# Substitutions in a minibinder against a Glycoside Hydrolase Family 24 protein

The target was a Glycoside Hydrolase Family 24 protein from Mucoromycota.

Target sequence: MRRAQHVNNEGLALIERFEGFRPNFYKDPVGIKTIGYGHACHVNDCSNIRPPISHAEGEALLKKDLARFEKCVESLTRTKLNTNQFSALCSFTLNLGCGAYQESTLRRKLNAGDTKGASLEFRKWVYGGGKILPGLVRRRKAERDLFCKSGGC

Starting binder: SLIEEIKEYAKKRKELLKKMKKVKKKRKEAGEDDNDNPFASGDPTLHRQYSRASMLFQALMKKLEKELKQ

Backbone model:
């Protein structure tokens, strides 16, 4: 039975870089109240938050949000991951959701032992509004770089 | 109301799924990806929105269930 893993500091910095920071509440594209590094409030979730929040408060919310994605990656990935691979996958999965990771060719290749092939799948997740978005291209590259940092690509 | 919110997010989930299917179909027709699953569309923005709408829908359903038991 695997010990619970957490996103490392490099993974956290990567997520913070690409999510951006908002110290006050705003509505995300589906109308969900949001704050910090993309922390989505749901019913009664944010009642104790008093804006403006600091970067430290935003990071604390992000770490709480990451728990679900850490569990998602752990439960759906059959190969052992080094901390950089794990953190990159959590950043990826945070961005597109657990269901998308579950059904991705990236996961399939990774679970089949094709770690290099899995690393080449990040670049496929770059569309927004029917076109390639440069910001997503940069994010996928940064996630692949982290995934490959300790080798295996 | 709670019921209206539940209906709104159920509808949003269906709309987002349709968009994900369209993106997947277009990419497959263009030869850009051989994965047939609409939940692997390559559009993280749509998938993230779907995931968030689903999360809120589930939370609202739990709240409704608690209120009906009182």
């Amino acid at each position: 039975m695997r010990r619970a893993q957490h996103v490392n500091n490099e993974g956290l910095a990567l997520i913070e870089r690409f999510e951006g920071f908002r110290p006050n509440f705003y509505k995300d594209p589906v109308g969900i109240k949001t704050i910090g590094y993309g922390h989505a409030c749901h019913v009664n979730d944010c009642s104790n938050i008093r804006p403006p929040i600091s970067h430290a408060e935003g990071e604390a919310l992000l770490k709480k949000d990451l728990a679900r994605f850490e569990k998602c990656v752990e439960s759906l990935t059959r190969t052992k991951l080094n901390t950089n691979q794990f953190s990159a996958l959590c950043s990826f999965t945070l961005n597109l959701g657990c269901g998308a990771y579950q059904e991705s060719t990236l996961r399939r290749k990774l679970n089949a032992g094709d770690t290099k092939g899995a690393s080449l799948e990040f670049r496929k997740w770059v569309y927004g509004g029917g076109k390639i978005l440069p910001g997503l291209v940069r994010r996928r590259k940064a996630e692949r770089d982290l995934f490959c940092k300790s080798g295996g690509c | 109301s709670l019921i209206e919110e539940i209906k709104e997010y159920a509808k949003k989930r269906k709309e987002l799924l349709k968009k994900m299917k369209k993106v997947k179909k277009k990419r497959k027709e263009a030869g850009e990806d051989d994965n047939d699953n609409p939940f692997a569309s390559g559009d993280p923005t749509l998938h993230r929105q779907y995931s968030r709408a689903s999360m809120l829908f589930q939370a609202l359903m739990k709240k409704l269930e608690k209120e009906l038991k009182q």

All structures and binding outcomes described here were computed predictions rather than measurements.

## 1. p.Pro44Asp + p.Arg52Gln

The mutant p.Pro44Asp + p.Arg52Gln was predicted to be strongly affinity-reducing. In the binder's second helix, Pro44 had rested against target Leu96, Trp125 and Leu136. Binder Arg52 had formed a salt bridge with target Asp28, hydrogen-bonded to the Gly38 backbone and touched Ala40.

The mutant could not be placed reliably on the target. A charge in a hydrophobic patch and a broken salt bridge were both plausible causes, but could not be separated. The starting design remained the running best.

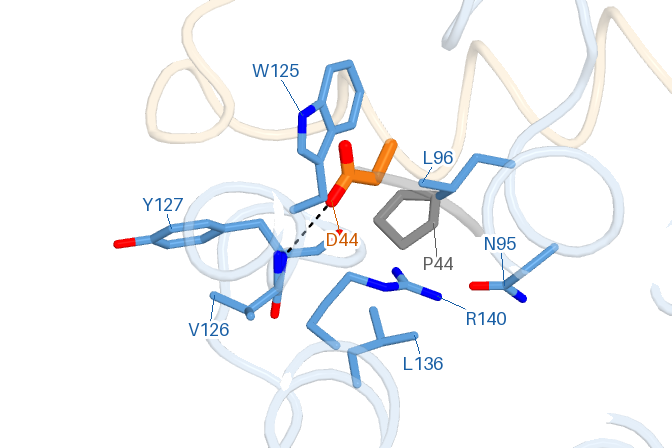
The p.Pro44Asp site, with the old side chain gray, the new one orange and target residues, including Leu96, Trp125 and Leu136, blue. Here and below, any dashes link polar atoms that lie close in one sampled model; a bond that most other predictions lack is treated as absent in the text.

## 2. p.Arg52Tyr

Relative to the running best, p.Arg52Tyr made the predicted interaction much weaker. Again no dependable binding arrangement emerged, this time from changing binder Arg52 alone. Tyrosine lacks the charge to pair with target Asp28, and its rigid ring probably fitted poorly where a flexible arginine had lain.

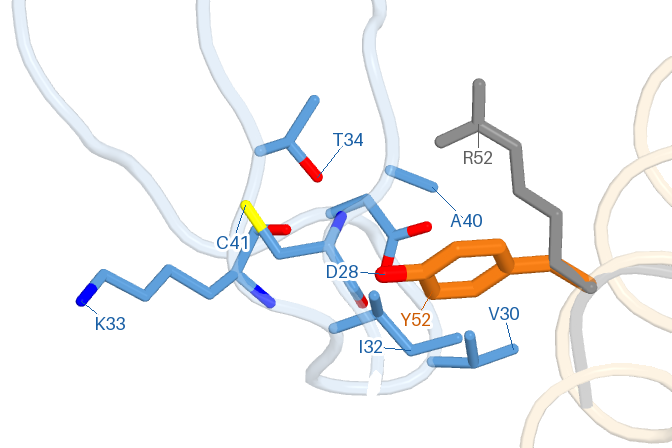
The p.Arg52Tyr mutant laid onto the earlier pose, near target Asp28, Ile32, Thr34 and Ala40.

## 3. p.Tyr9Phe

For p.Tyr9Phe, predicted affinity was similar to that of the running best. In the binder's first helix, Tyr9 had only grazed target Val30, Gly31 and Ile32, whereas phenylalanine settled against Val30. Binder Arg52 also gained a hydrogen bond to target Thr34. The tyrosine hydroxyl seemed dispensable, but the substitution was not kept.

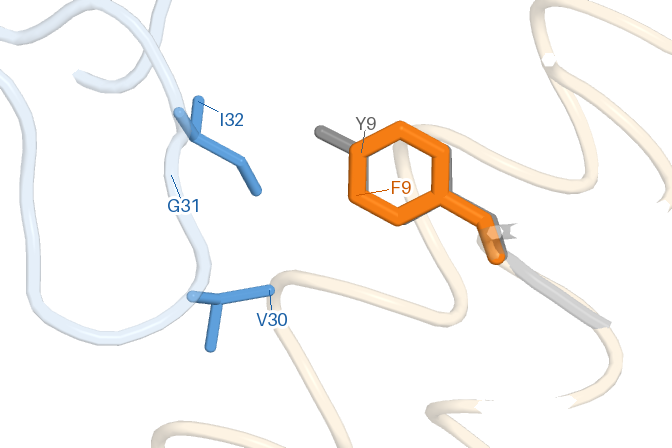
The p.Tyr9Phe site beside target Val30, Gly31 and Ile32.

## 4. p.Phe39Leu + p.His47Leu

In the p.Phe39Leu + p.His47Leu mutant, modelled recognition of the target about equalled that of the running best. Binder loop residue 39 moved from target Glu103 to Gly99, while Leu47, in the second helix, retained histidine's contacts with target Leu96, Ala100 and Trp125.

Elsewhere, binder Pro44 gained contact with target Tyr127, but losses included the hydrogen bond from binder Asn35 to target Thr105. The substitutions might have been individually neutral or have offset each other, and the pair was set aside.

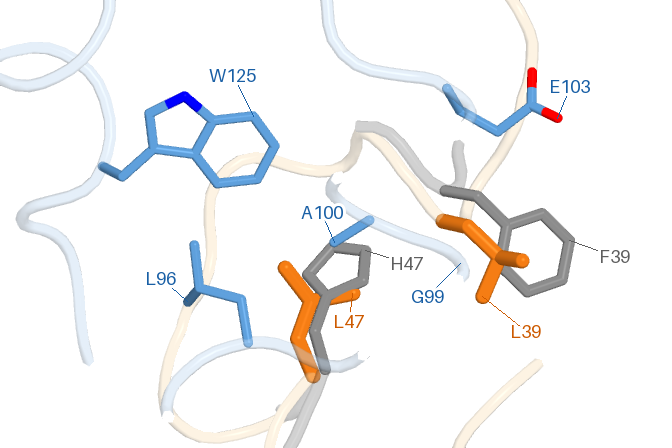
The p.Phe39Leu + p.His47Leu sites with target Leu96, Gly99, Ala100, Glu103 and Trp125.

## 5. p.Asp43Lys

The prediction classed p.Asp43Lys as affinity-reducing. Binder loop residue Asp43 had leaned on target Tyr127, but lysine found no lasting partner. The binder shifted, its Arg27 and Glu32 lost hold of Tyr127, and its Asn35 lost a hydrogen bond to the target Glu103 backbone. Reversing the charge may have unsettled the whole loop.

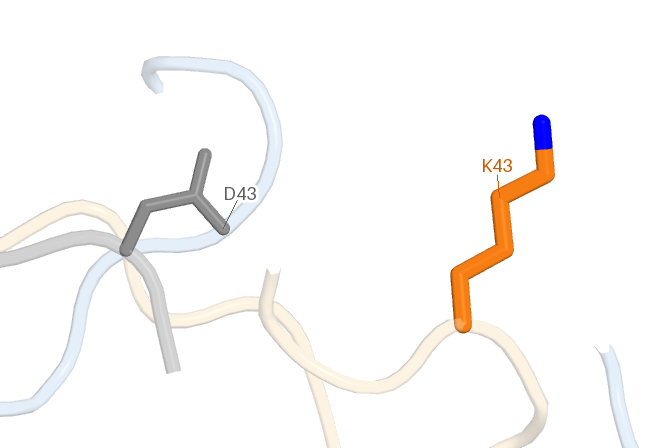
The p.Asp43Lys site, with the old binder laid onto the new pose and no target residue close enough to draw.

## 6. p.Arg52Ser

Compared with the running best, p.Arg52Ser weakened the computed interaction. Serine merely brushed target Ile32 and Ala40, without arginine's salt bridge to Asp28 or hydrogen bond to Gly38. A new bond from binder Asp43 to the target Gly129 backbone did not compensate. Arginine's reach and charge appeared important, with a small replacement perhaps less disruptive than tyrosine.

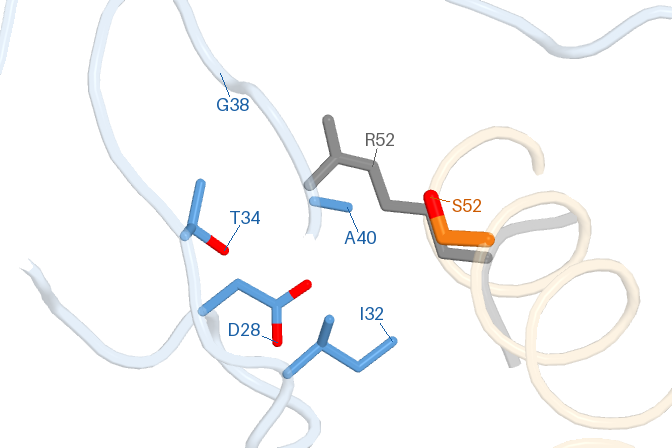
The p.Arg52Ser site with target Asp28, Ile32, Thr34, Gly38 and Ala40.

## 7. p.His47Ala

With p.His47Ala, predicted affinity was higher than that of the running best. Histidine had touched target Leu96, Ala100 and Trp125, while alanine reached only Leu96. Binder Leu56 lost contact with target His42, and binder Arg52 gained the bond to target Thr34.

That bond had also appeared in mutants that did not improve, so the contacts did not readily explain the gain. Possibly a small, helix-favoring residue seated more easily than histidine or leucine. This mutant became the running best.

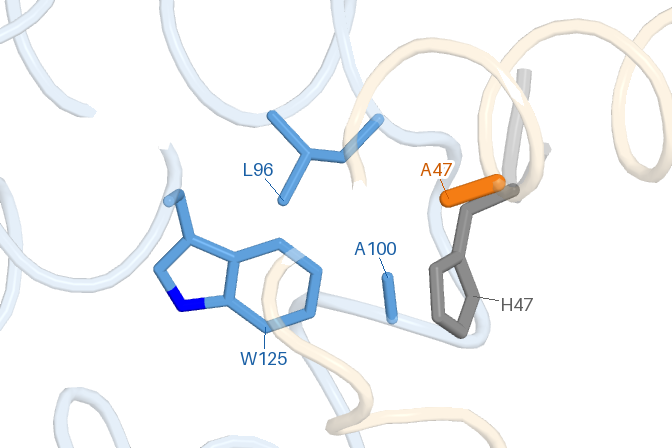
The p.His47Ala site facing target Leu96, Ala100 and Trp125.

## 8. p.Asp43Phe

In the p.Asp43Phe mutant, predicted recognition was poorer than in the running best. Phenylalanine still lay against target Tyr127, but binder Glu32 and Gly42 lost their hydrogen bonds to that residue. Binder Pro44 also exchanged target Leu96 for Val126. Together with the lysine result, this suggested that aspartate supported a loop shape that larger side chains disturbed.

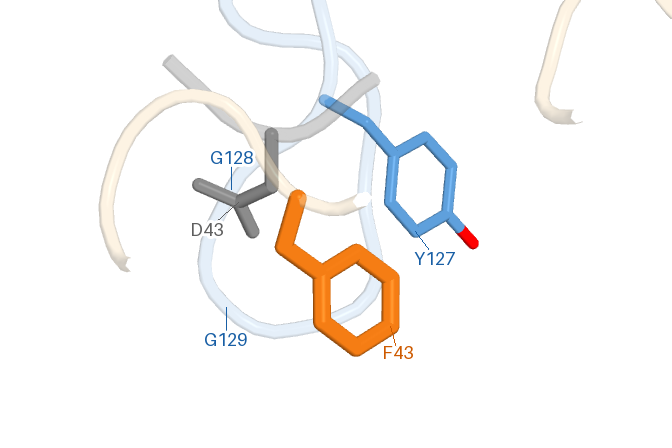
The p.Asp43Phe site beside target Tyr127, Gly128 and Gly129.

## 9. p.Thr45Tyr

The mutant p.Thr45Tyr was computed to be strongly affinity-reducing. Early in the binder's second helix, Thr45 had skimmed target Tyr127, Gly128 and Leu136. Tyrosine made fuller contact with Gly128 and Leu133, but the hydrogen bonds from binder Asn35 to target Thr105 and from binder Gly42 to target Tyr127 disappeared. The large ring may have pushed the neighboring loop out of place.

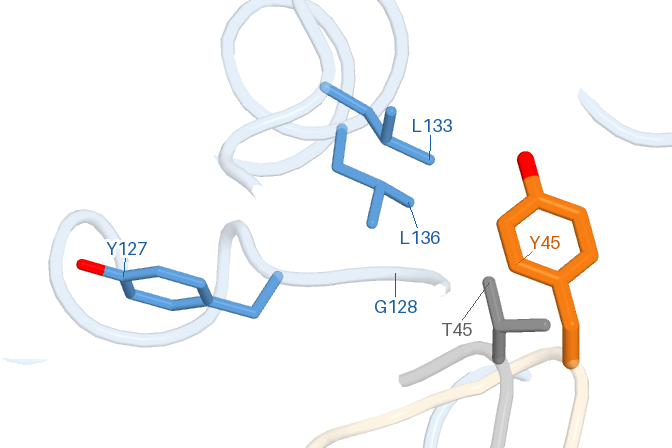
The p.Thr45Tyr site among target Tyr127, Gly128, Leu133 and Leu136.

## 10. p.Gly42Leu + p.Arg48Glu

Relative to the running best, p.Gly42Leu + p.Arg48Glu made the modelled interaction far weaker. Binder loop residue Gly42 had bonded backbone to backbone with the target at Val126 and Tyr127. In the second helix, binder Arg48 had formed a salt bridge with target Glu19 and touched Asn95.

No trustworthy placement was found for the mutant. Leucine could have restricted the loop, and glutamate could have repelled Glu19, but neither substitution was tested alone.

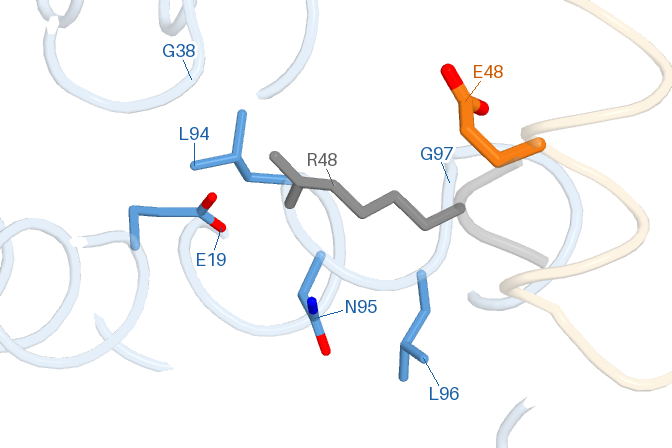
The p.Arg48Glu site near target Glu19, Asn95 and Leu96.

## 11. p.Leu16Thr

For p.Leu16Thr, expected affinity was lower than that of the running best. Binder Leu16, in the first helix, had made only glancing contact with target Val30, and threonine made none that persisted. So small a contact change hardly explained the result, although threonine's lower helix propensity might have contributed.

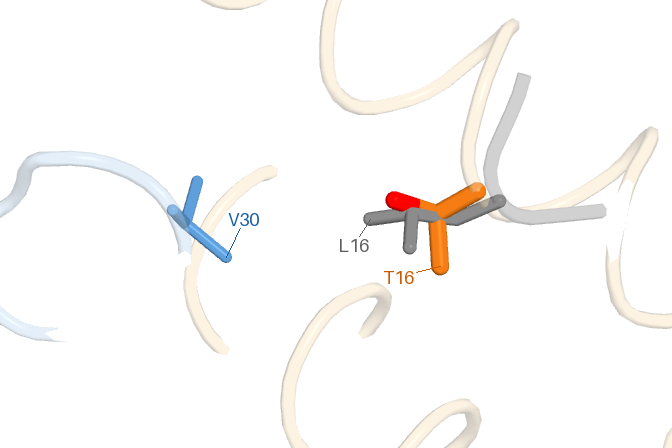
The p.Leu16Thr site near target Val30.

## 12. p.Pro44Ala + p.Thr45Val

In the p.Pro44Ala + p.Thr45Val mutant, predicted recognition improved over the running best. Binder Pro44 had touched target Leu96, Trp125, Tyr127 and Leu136. Alanine stayed against Trp125 and formed a backbone hydrogen bond with Tyr127, while binder Val45 settled against target Gly128.

The loop's contacts changed too. Binder Asp43 bonded to the target Gly129 backbone, whereas binder Glu32 and Gly42 lost their bonds to target Tyr127, and binder Asn35 its bond to target Glu103. Unlike proline, alanine has a backbone NH to donate, and valine is a nonpolar residue of roughly threonine's size. Either feature could have helped, and both substitutions were carried forward.

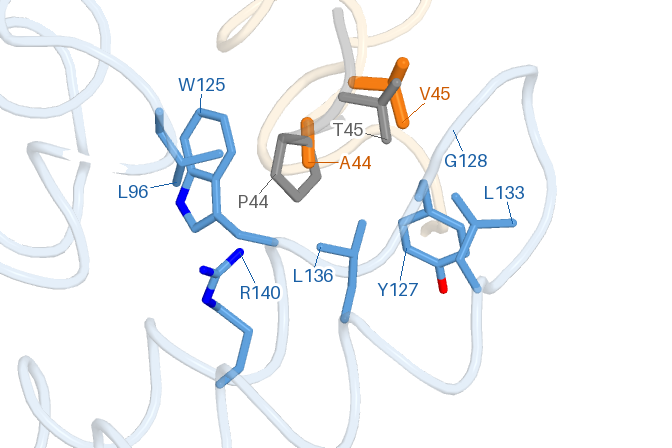
The p.Pro44Ala + p.Thr45Val sites with target Trp125, Tyr127, Gly128 and Leu136.

## 13. p.Met55Ile

The prediction classed p.Met55Ile as roughly affinity-neutral. In the running best, Met55 of the second helix lay against target Arg68 and Phe69, whereas isoleucine touched His42 and Arg68. Binder Asp36 gained a salt bridge with target Arg123, while binder Tyr9 lost contacts with target Val30 and Gly31. These changes apparently balanced, and methionine stayed.

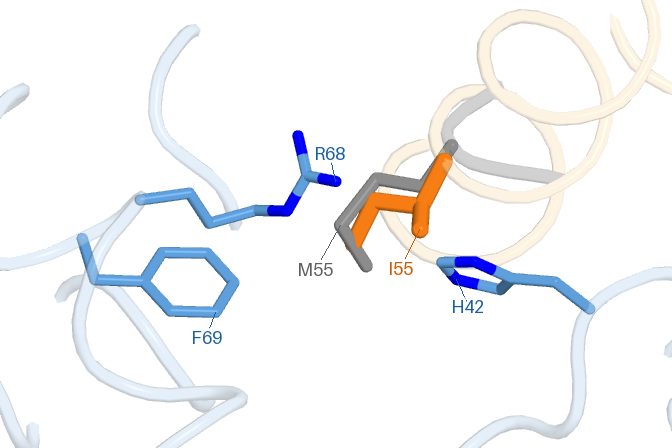
The p.Met55Ile site beside target His42, Arg68 and Phe69.

## 14. p.Phe39Leu

Compared with the running best, p.Phe39Leu strengthened the predicted interaction. Binder Phe39 by now had no stable target partner, whereas leucine nestled against Gly99 and Glu103. Binder Asn35 regained its bond to the Glu103 backbone, and binder Ala40 and Ala44 gained contact with target Glu103 and Leu136, respectively.

The smaller side chain probably let the loop fit more closely. Its neutral showing in mutant 4 might have reflected the accompanying Leu47 or the different surrounding sequence. This time it was carried forward.

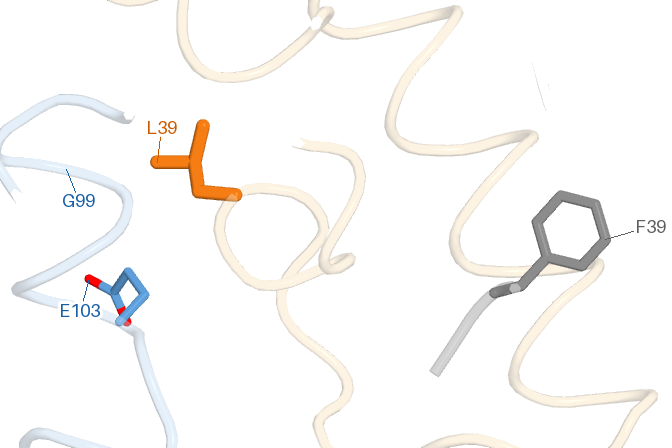
The p.Phe39Leu site near target Gly99 and Glu103, with the old binder laid onto the new pose.

## 15. p.Val23Ala

With p.Val23Ala, computed affinity was similar to that of the running best. Neither side chain at this first-helix position engaged the target consistently, which probably explained the tolerance. Valine was retained.

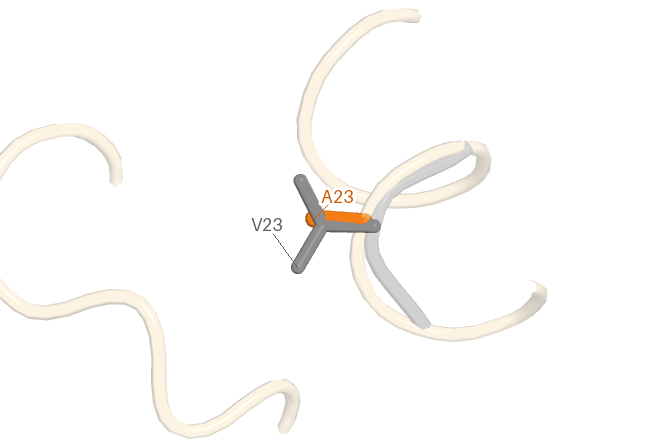
The p.Val23Ala site, with no target residue near enough to draw.

## 16. p.Tyr9Phe + p.Gln49Met

In the p.Tyr9Phe + p.Gln49Met mutant, modelled recognition was about equal to that of the running best. Binder Phe9 kept tyrosine's contact with target Ile32 and added Val30. In the second helix, binder Met49 touched target Pro29 and Val30, just as glutamine had. Extra hydrophobicity seemed to offer little here, and neither substitution was kept.

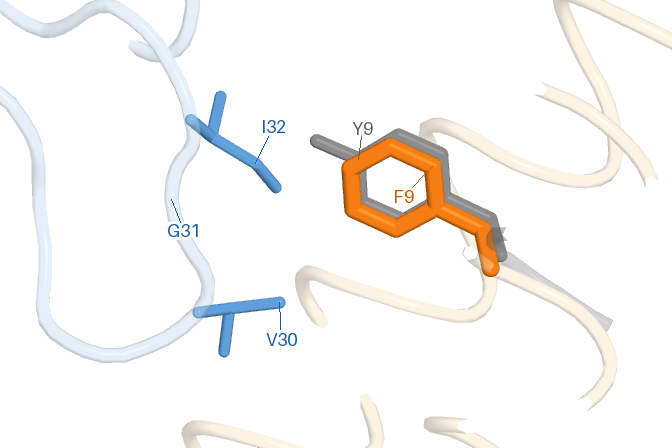
The p.Tyr9Phe site with target Val30, Gly31 and Ile32.

## 17. p.Lys12Arg

The mutant p.Lys12Arg was predicted to be about affinity-neutral. In the binder's first helix, arginine preserved lysine's hydrogen bond to the target Val30 backbone and also rested against that residue. Either long, positively charged donor appeared adequate, and lysine stayed.

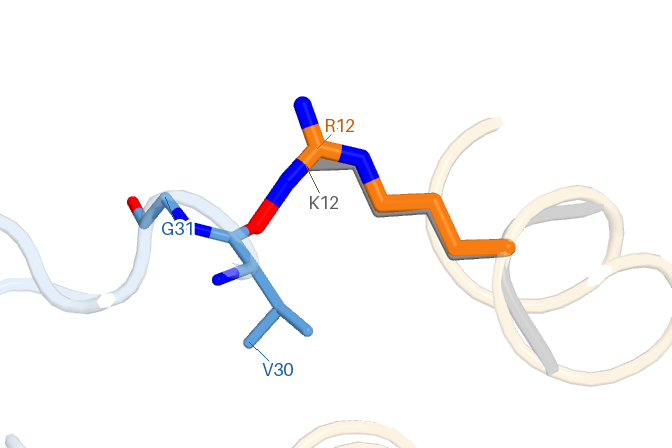
The p.Lys12Arg site beside target Val30 and Gly31.

## The final design and what the predictions favored

The overall best was mutant 14, carrying p.Phe39Leu + p.Pro44Ala + p.Thr45Val + p.His47Ala. It was predicted to bind far better than the starting design, with a confidently modelled interface.

Final binder: SLIEEIKEYAKKRKELLKKMKKVKKKRKEAGEDDNDNPLASGDAVLARQYSRASMLFQALMKKLEKELKQ

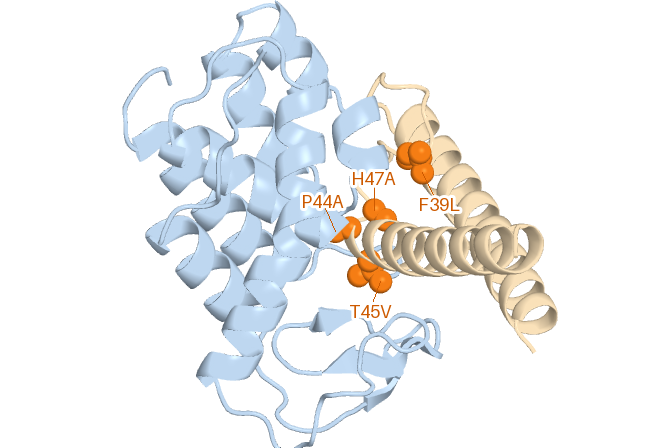
The whole final complex, with the target pale blue, the binder pale orange and side chains that differ from the start as orange spheres.

The predictions favored arginine at binder position 52, where it engaged target Asp28, Thr34 and Gly38 and every replacement fared worse. They also supported keeping binder Arg48 opposite target Glu19 and Gly42 in the loop, although those were only changed together. Binder Asp43 and Leu16 were best left alone, while positions 9, 12, 23, 49 and 55 tolerated the substitutions tried.

Along the target surface around Leu96, Tyr127, Gly128 and Leu136, the predictions favored compact nonpolar binder residues: alanine at 47, and alanine at 44 paired with valine at 45. In that setting, leucine at 39 suited target Gly99 and Glu103, alongside hydrogen bonds from binder Asn35 and Asn37. The changes to avoid were removing Arg52, placing lysine or an aromatic ring at 43, and putting a bulky ring at 45, even when it made new contacts.